The target was a STAS domain-containing protein from Sphingomonadales.

Target sequence: MPNLSDPVADDRSLTLPPHGTTVTAEDLRVRLVLASDFDGVMEVDAGAVESVGQAVLQLLVAAKAEADAQGQSFVIRNPSPAFVDRVTACGLAPAIGLSVEKDLLS

Starting nanobody, numbered sequentially along its chain: EVQLVESGGRLVRTGGSLRLSCAASGSISSIGMMGWFRQAPGKEREVVALIPVISGITWHADFVKGRFTISRDNAKNTVYLQMNSLKPEDTAVYYCAAFDDDSFPNYWGQGTQVTVSS

Co-folded model of the target and the binder:
């Protein structure tokens, strides 16, 4: 098996696949619910993302909104350049808790 | 092609209320999320509220939370923005946006001007 980690290990972070498509979004929905249920803190690792579509992005928006409503943390970790570019192009950075700082001009 | 038509923007007094509407038409079956953005003169466009089609769970920016409410009429493919307790800093052109499920680009309406007088 190419997976070097035990999938039942208590990993409170969720790792996005390299290609976030409509096909992978249902799996992601289930995993987001399970991660949220156990400790109310959700971390999503976007470091492996090479492409991401709207089906995945809308799930992240919903997860952030639910966390906000419950006063809980939702964090995107290790956002890849591809993930940042797509989220910024869509104008969705605040909606998923992604901080995108512009250079301050002096 | 998706067409978005906003309506409802006008001049209102501080503390007033306004309801914006956005009707979507065309090739809308692949739209996964809709929302409202705004742009004040000299500022970048900023997201105000979003409603993912699949979940229906709404998101609102902190600067409008408790004052603005997004909603969607699935039967008419129309989203609304109910704006209450309006402040002069809410003055902006408000844009409806729609997001395709599997591809780029985003779709934008022409914008509707909201002006809040003191």
């Amino acid at each position: 098996m190419p997976n070097l980690s035990d999938p039942v290990a208590d990993d409170r972070s969720l790792t996005l696949p390299p290609h976030g498509t409509t096909v992978t979004a249902e799996d992601l929905r289930v995993r987001l619910v399970l991660a949220s249920d156990f400790d109310g803190v959700m971390e999503v690792d976007a470091g492996a993302v090479e492409s991401v579509g709207q089906a995945v992005l809308q799930l992240l928006v919903a997860a952030k909104a639910e966390a906000d409503a419950q006063g809980q943390s939702f964090v995107i970790r290790n956002p890849s350049p591809a993930f940042v570019d797509r989220v910024t192009a869509c104008g969705l950075a605040p909606a998923i808790g992604l901080s995108v700082e512009k250079d301050l001009l002096s | 092609e998706v067409q978005l038509v906003e309506s409802g923007g006008r001049l209102v007094r501080t503390g007033g209320s306004l309801r914006l509407s956005c009707a979507a038409s065309g090739s809308i079956s692949s739209i996964g999320m809709m929302g409202w953005f705004r742009q004040a003169p000299g500022k970048e466009r900023e997201v105000v509220a979003l409603i993912p089609v699949i979940s229906g769970i709404t998101w609102h920016a902190d600067f409008v939370k408790g004052r603005f409410t997004i909603s969607r009429d699935n039967a008419k493919n129309t989203v609304y923005l109910q704006m209450n307790s309006l402040k002069p800093e809410d003055t902006a052109v408000y844009y409806c946006a729609a997001f395709d499920d599997d591809s780029f680009p985003n779709y934008w309406g022409q914008g509707t001007q909201v002006t809040v007088s003191s």

All structures, gains, losses and neutral effects described here were computed rather than measured.

## Round 1

The nanobody received four edits: glycine 32 to arginine, leucine 50 to tyrosine, aspartate 101 to glycine and phenylalanine 104 to glycine. Gly32 had made a backbone hydrogen bond to target Gln58, which Asp101 grazed. Leu50 had rested on target Val61 and Leu92, and Phe104 on target Arg86, Ala89 and Cys90.

The combination was predicted to be severely damaging. No reliable binding pose emerged, possibly because tyrosine crowded a hydrophobic contact, although any of the edits could have contributed.

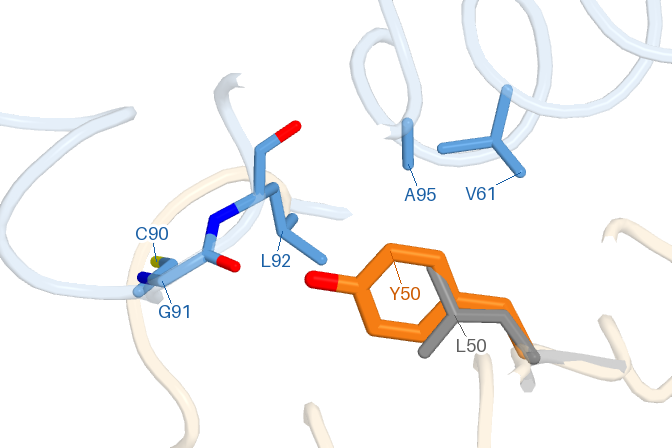
Leucine 50 (gray) to tyrosine (orange) is overlaid on the earlier pose beside target Val61 and Leu92 (blue). The close-ups each come from a single predicted structure, whose polar contacts are dashed; the description keeps to bonds found in a majority of the models.

## Round 2

The edits were proline 52 to serine, tryptophan 59 to arginine, aspartate 101 to serine and asparagine 106 to tryptophan. Pro52 had touched target Gln58 and Val61, and Trp59 had covered target Ala65, Pro94 and Ala95; the others were peripheral.

This set was also predicted to be highly damaging. The complex became uncertain, perhaps because charged arginine suited that nonpolar patch poorly.

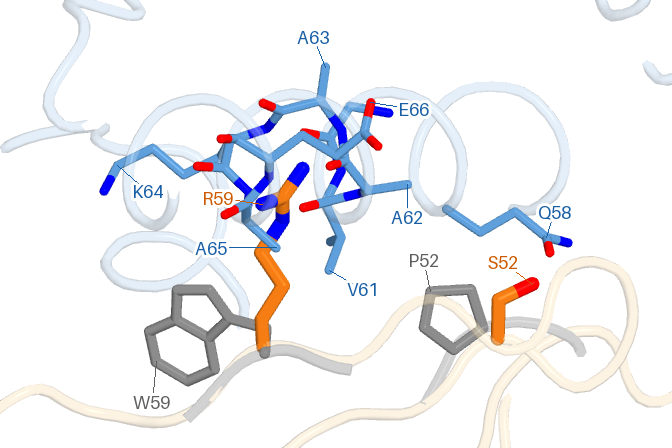
Tryptophan 59 to arginine and proline 52 to serine are overlaid on the earlier pose near target Val61 and Ala65.

## Round 3

A single edit, asparagine 106 to glutamine, lengthened a side chain that had only brushed target Cys90.

It was predicted to be tolerated, without clear gain, and was not kept. Glutamine lay against target Cys90 and hydrogen-bonded to the backbone there and at Ala89, so added contacts alone did not ensure improvement.

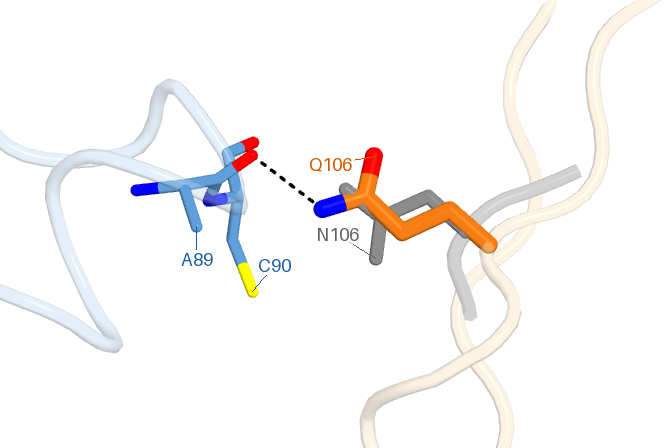
Asparagine 106 to glutamine is shown with target Ala89 and Cys90.

## Round 4

Glycine 32 to lysine accompanied isoleucine 54 to methionine and aspartate 100 to asparagine. The binder's Gly32 and Ile54 had formed backbone hydrogen bonds with target Gln58, while Asp100 skimmed target Gln54.

The predicted effect was severely damaging. No dependable contacts remained to explain it.

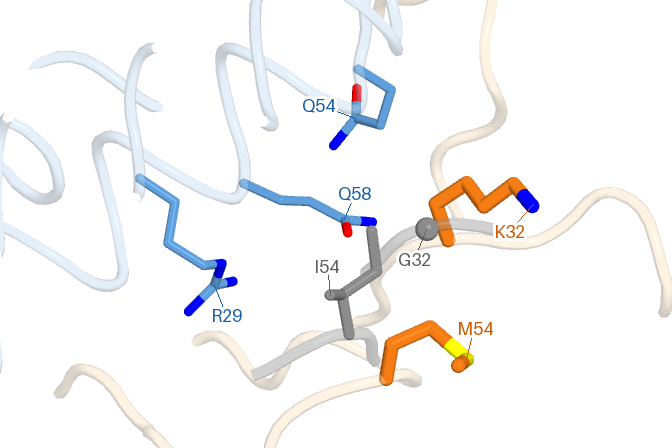
Glycine 32 to lysine and isoleucine 54 to methionine appear with target Gln54 and Gln58.

## Round 5

Glycine 32 to glutamine, alone, added a side chain where there had been a backbone hydrogen bond to target Gln58.

Predicted to be advantageous, this edit gave the best design so far. Gln32 leaned on target Gln54 and Ala55, and covering more of that helix probably outweighed losing both the bond and Phe104's packing against target Arg86.

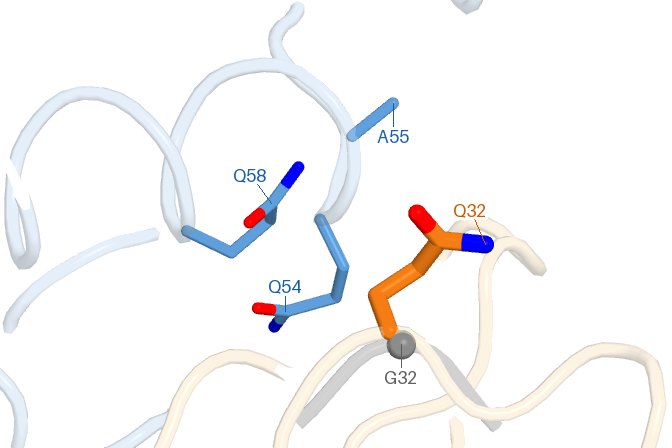
Glycine 32 to glutamine is shown with target Gln54, Ala55 and Gln58.

## Round 6

Next came methionine 33 to isoleucine, isoleucine 54 to glutamine, serine 55 to phenylalanine and threonine 58 to isoleucine. Met33 had nestled among target Gln58, Val61 and Leu92, and binder Ile54 against target Gln58; the others made glancing contacts.

Together they were predicted to be strongly damaging, leaving no credible pose. Branched isoleucine may have fitted poorly where flexible methionine had lain.

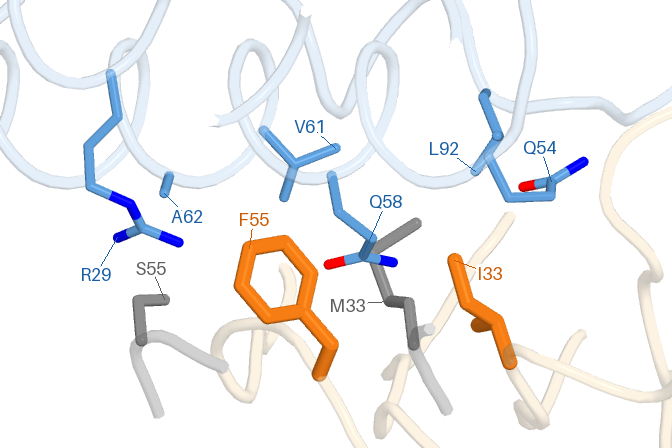
Methionine 33 to isoleucine and serine 55 to phenylalanine appear with target Gln58, Val61 and Ala62.

## Round 7

This round combined serine 103 to threonine, phenylalanine 104 to aspartate and asparagine 106 to isoleucine. Ser103 and Phe104 had grazed target Arg86, and Asn106 target Gln54 and Cys90.

The edits were predicted to be tolerated but neutral, and were dropped. Thr103 and Asp104 hardly engaged the target. Ile106 gained packing against target Cys90 as binder Phe99 lost it, plausibly an even trade.

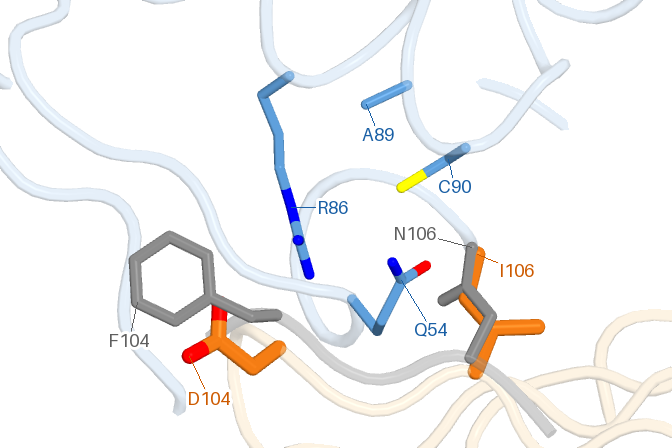
Asparagine 106 to isoleucine and phenylalanine 104 to aspartate appear with target Arg86 and Cys90.

## Round 8

The edits were methionine 33 to alanine, tryptophan 59 to tyrosine, aspartate 101 to threonine and asparagine 106 to threonine. Met33 and Trp59 had covered target residues including Val61, Leu92 and Pro94; the others touched lightly.

A severely damaging effect was predicted. The nanobody could not be placed confidently, perhaps because smaller side chains buried less hydrophobic surface.

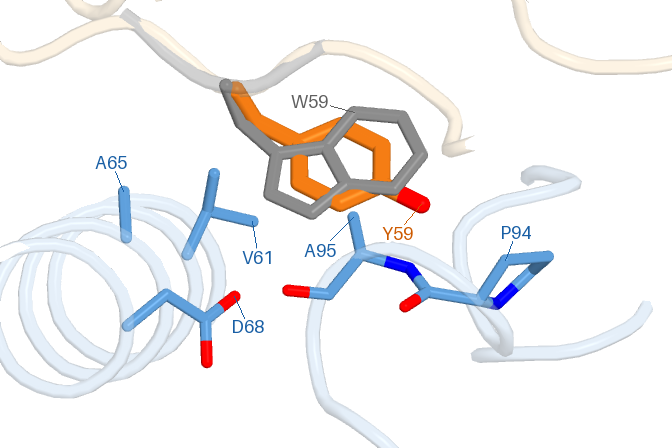
Tryptophan 59 to tyrosine is overlaid on the earlier pose near target Pro94 and Ala95.

## Round 9

Methionine 33 to glutamate joined threonine 58 to isoleucine and asparagine 106 to valine. Only Met33 had made close contact, with target Gln58, Val61 and Leu92.

These edits were predicted to be highly damaging, and the pose was unresolved. Burying a charge beside valine and leucine was a plausible cause.

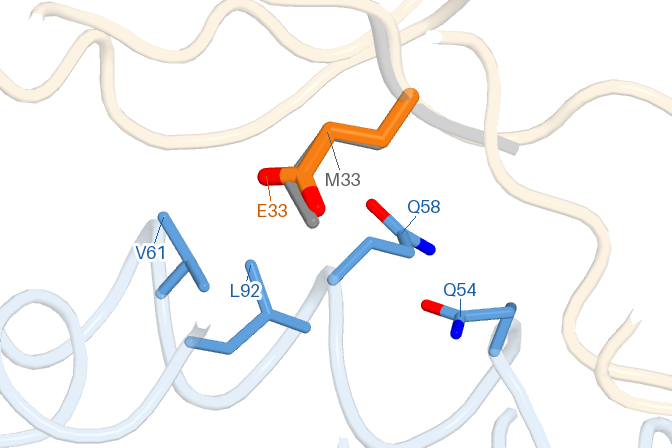
Methionine 33 to glutamate is overlaid on the earlier pose near target Val61 and Leu92.

## Round 10

Glutamine 32 to glycine came with proline 52 to leucine, phenylalanine 104 to aspartate and proline 105 to serine. Gln32 had touched target Gln54 and Ala55, and Pro52 target Gln58 and Val61. Phe104 had brushed target Arg86, while Pro105 had no steady partner.

The combination was predicted to be advantageous, and all four edits were carried forward. Leu52 met target Gln58. Asp104 settled against target Gly53, hydrogen-bonded to the Gln54 backbone and formed a salt bridge with Arg86. Binder Phe99 gained a backbone hydrogen bond to target Gln58. These polar contacts probably helped, but aspartate had not made them in round 7, suggesting that it depended on the surrounding edits.

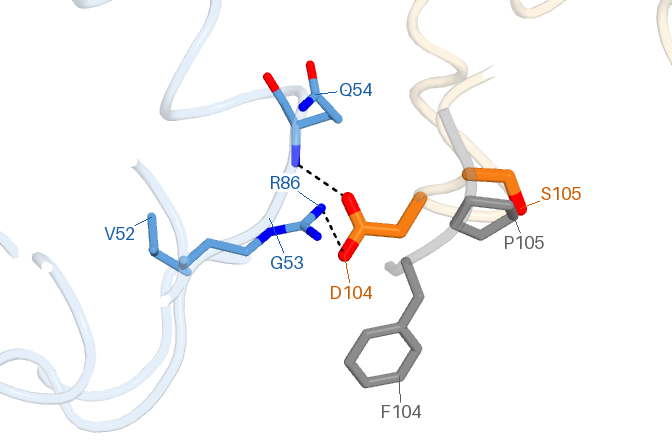
Phenylalanine 104 to aspartate and proline 105 to serine are superimposed in the new pose near target Gly53, Gln54 and Arg86.

## Round 11

The edits were glycine 32 to asparagine, tryptophan 59 to leucine, aspartate 104 to histidine and asparagine 106 to isoleucine. Trp59 had covered target Pro94 and Ala95, and Asp104 had engaged target Gly53, Gln54 and Arg86; the others were marginal.

The set was predicted to be severely damaging. No trustworthy pose remained, possibly reflecting loss of both the broad ring and the carboxylate.

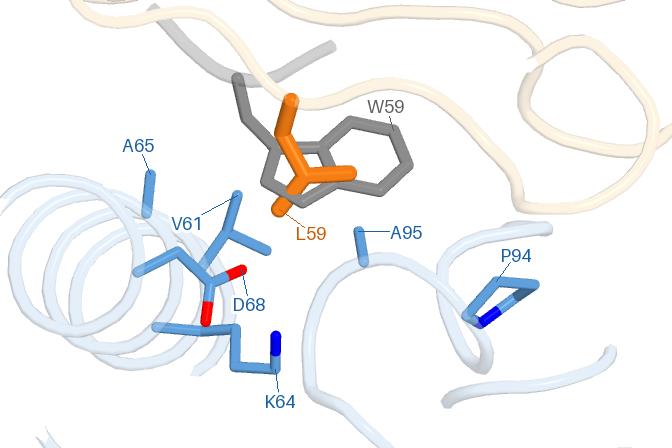
Tryptophan 59 to leucine is shown with target Pro94 and Ala95.

## Round 12

Glycine 32 to alanine accompanied isoleucine 57 to leucine, aspartate 101 to lysine and aspartate 104 to glutamate. Ile57 had contacted target Ala62 and Glu66, and Asp104 target Gly53, Gln54 and Arg86. Asp101 had hydrogen-bonded to target Gln58, which Gly32 grazed.

The predicted result was damaging. Glu104 preserved aspartate's contacts, so the cost more likely arose around target Gln58, where binder positions 52, 99 and 101 lost interactions, or from Leu57 losing target Ala62.

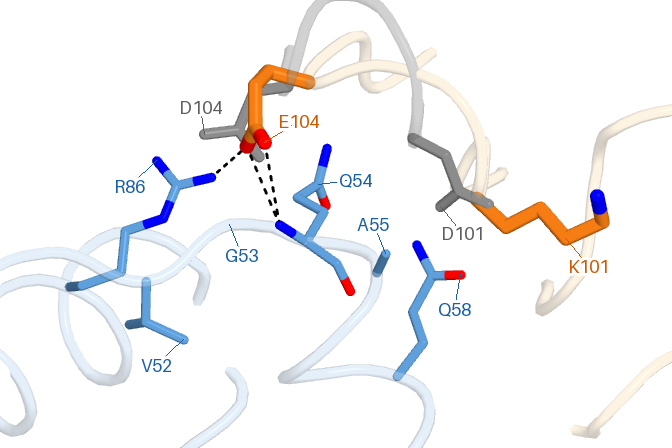
Aspartate 104 to glutamate and aspartate 101 to lysine appear with target Gln54, Gln58 and Arg86.

## Round 13

This round combined glycine 32 to glutamate, leucine 52 to tryptophan, tryptophan 59 to tyrosine and aspartate 104 to phenylalanine. Gly32 and Leu52 had bordered target Gln58, Trp59 had covered target Pro94 and Ala95, and Asp104 had paired with target Arg86.

The edits were predicted to be strongly damaging. The pose shifted, with Trp52 spreading across target Gln54, Gln58, Val61 and Leu92. Its bulk may have displaced the nanobody, which lost packing against target Pro94 as well as the salt bridge.

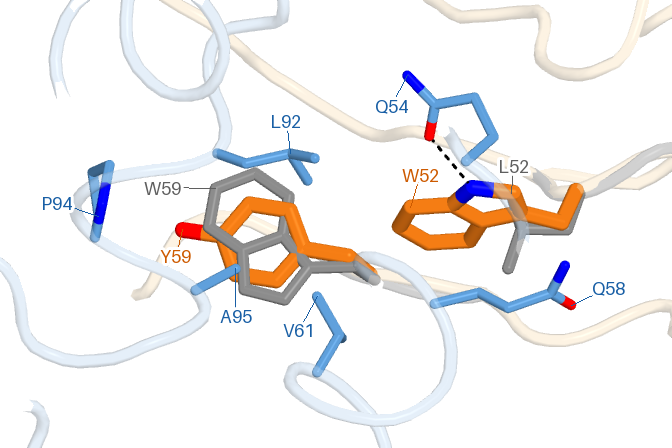
Leucine 52 to tryptophan and tryptophan 59 to tyrosine are superimposed in the new pose near target Gln58, Val61 and Pro94.

## Round 14

Next were leucine 50 to tryptophan, isoleucine 57 to lysine, threonine 58 to tyrosine and tryptophan 59 to aspartate. Leu50, Ile57 and Trp59 had spanned target residues including Val61, Ala62, Leu92 and Pro94, while Thr58 skimmed target Ala65.

Predicted to be severely damaging, the set yielded no reliable complex. New bulk and charge probably disrupted a largely nonpolar fit.

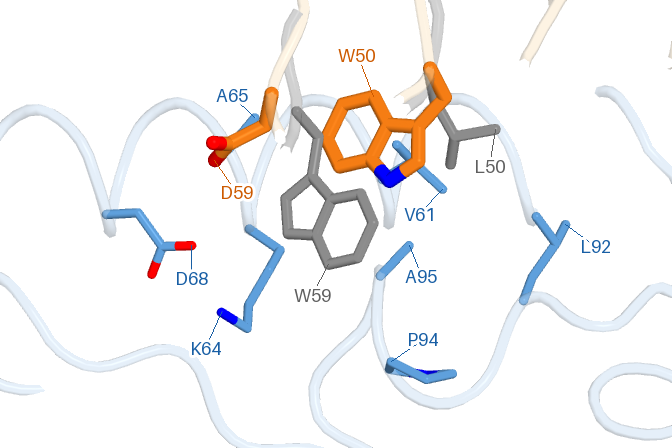
Leucine 50 to tryptophan and tryptophan 59 to aspartate are overlaid on the earlier pose near target Val61, Leu92 and Pro94.

## Round 15

The edits were phenylalanine 99 to methionine, aspartate 101 to serine and asparagine 106 to glutamine. Phe99 had touched target Gln54 and Leu92 and, like Asp101, hydrogen-bonded to target Gln58. Asn106 had brushed target Gln54 and Cys90.

Together they were predicted to be advantageous and were kept. Met99 retained target Gln54 and Gln58, Ser101 met target Ala55, and Gln106 hydrogen-bonded to the target's Cys90 backbone. Binder Asp104 lost its salt bridge. A better overall loop fit may explain the gain, since Gln106 alone had earlier been neutral.

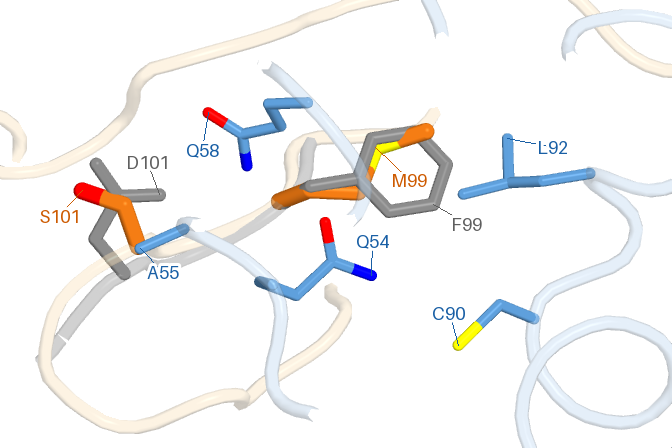
Phenylalanine 99 to methionine and aspartate 101 to serine appear with target Gln54, Ala55 and Gln58.

## Round 16

Methionine 99 to histidine replaced a residue that had lain against target Gln54 and made a backbone hydrogen bond to Gln58.

Against the best design so far, it was predicted to be damaging. Histidine kept both interactions, while binder Ser101 gained a hydrogen bond to target Gln58 and binder Leu52 lost target Ala62. These contacts did not clearly explain the decline.

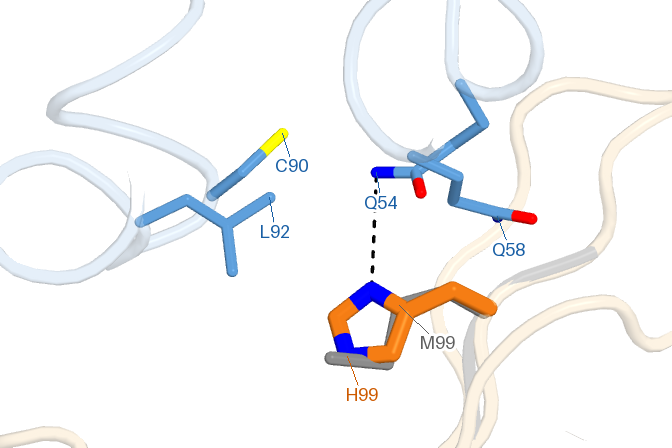
Methionine 99 to histidine is shown with target Gln54 and Gln58.

## What the predictions favored

The best design overall came from round 15 and was predicted to be far better than the start. It carried Leu52, Met99, Ser101, Asp104, Ser105 and Gln106.

Final sequence: EVQLVESGGRLVRTGGSLRLSCAASGSISSIGMMGWFRQAPGKEREVVALILVISGITWHADFVKGRFTISRDNAKNTVYLQMNSLKPEDTAVYYCAAMDSDSDSQYWGQGTQVTVSS

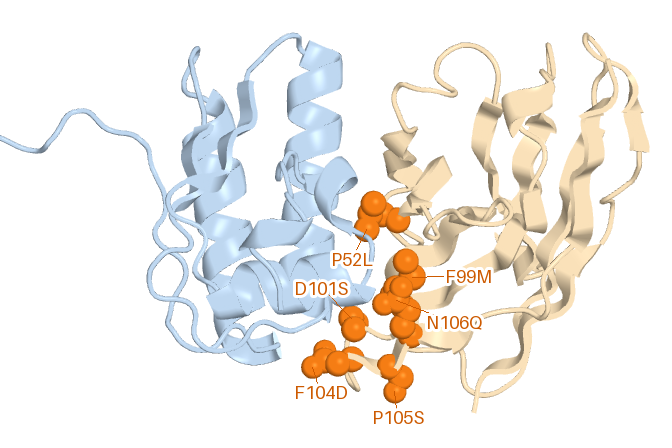
The final complex shows the target in pale blue, the binder in pale orange and the changed side chains as orange spheres.

The predictions favored a hydrophobic binder face: Met33 and Leu50 over the target's Val61 and Leu92 patch, Leu52 and Ile57 beside target Ala62, and broad Trp59 on target Pro94 and Ala95. Framework Phe37 and Val47 extended it to target Gly91 and Pro94.

In the binder's CDR3 loop, they favored flexible methionine over histidine at 99, together with small Ser101 and polar Asp104 and Gln106, which could hydrogen-bond to the target's backbone.

They disfavored combinations that replaced binder Met33 or Trp59, put large rings at binder positions 50 or 52, or stripped several interactions from target Gln58, although none of those changes was tested alone.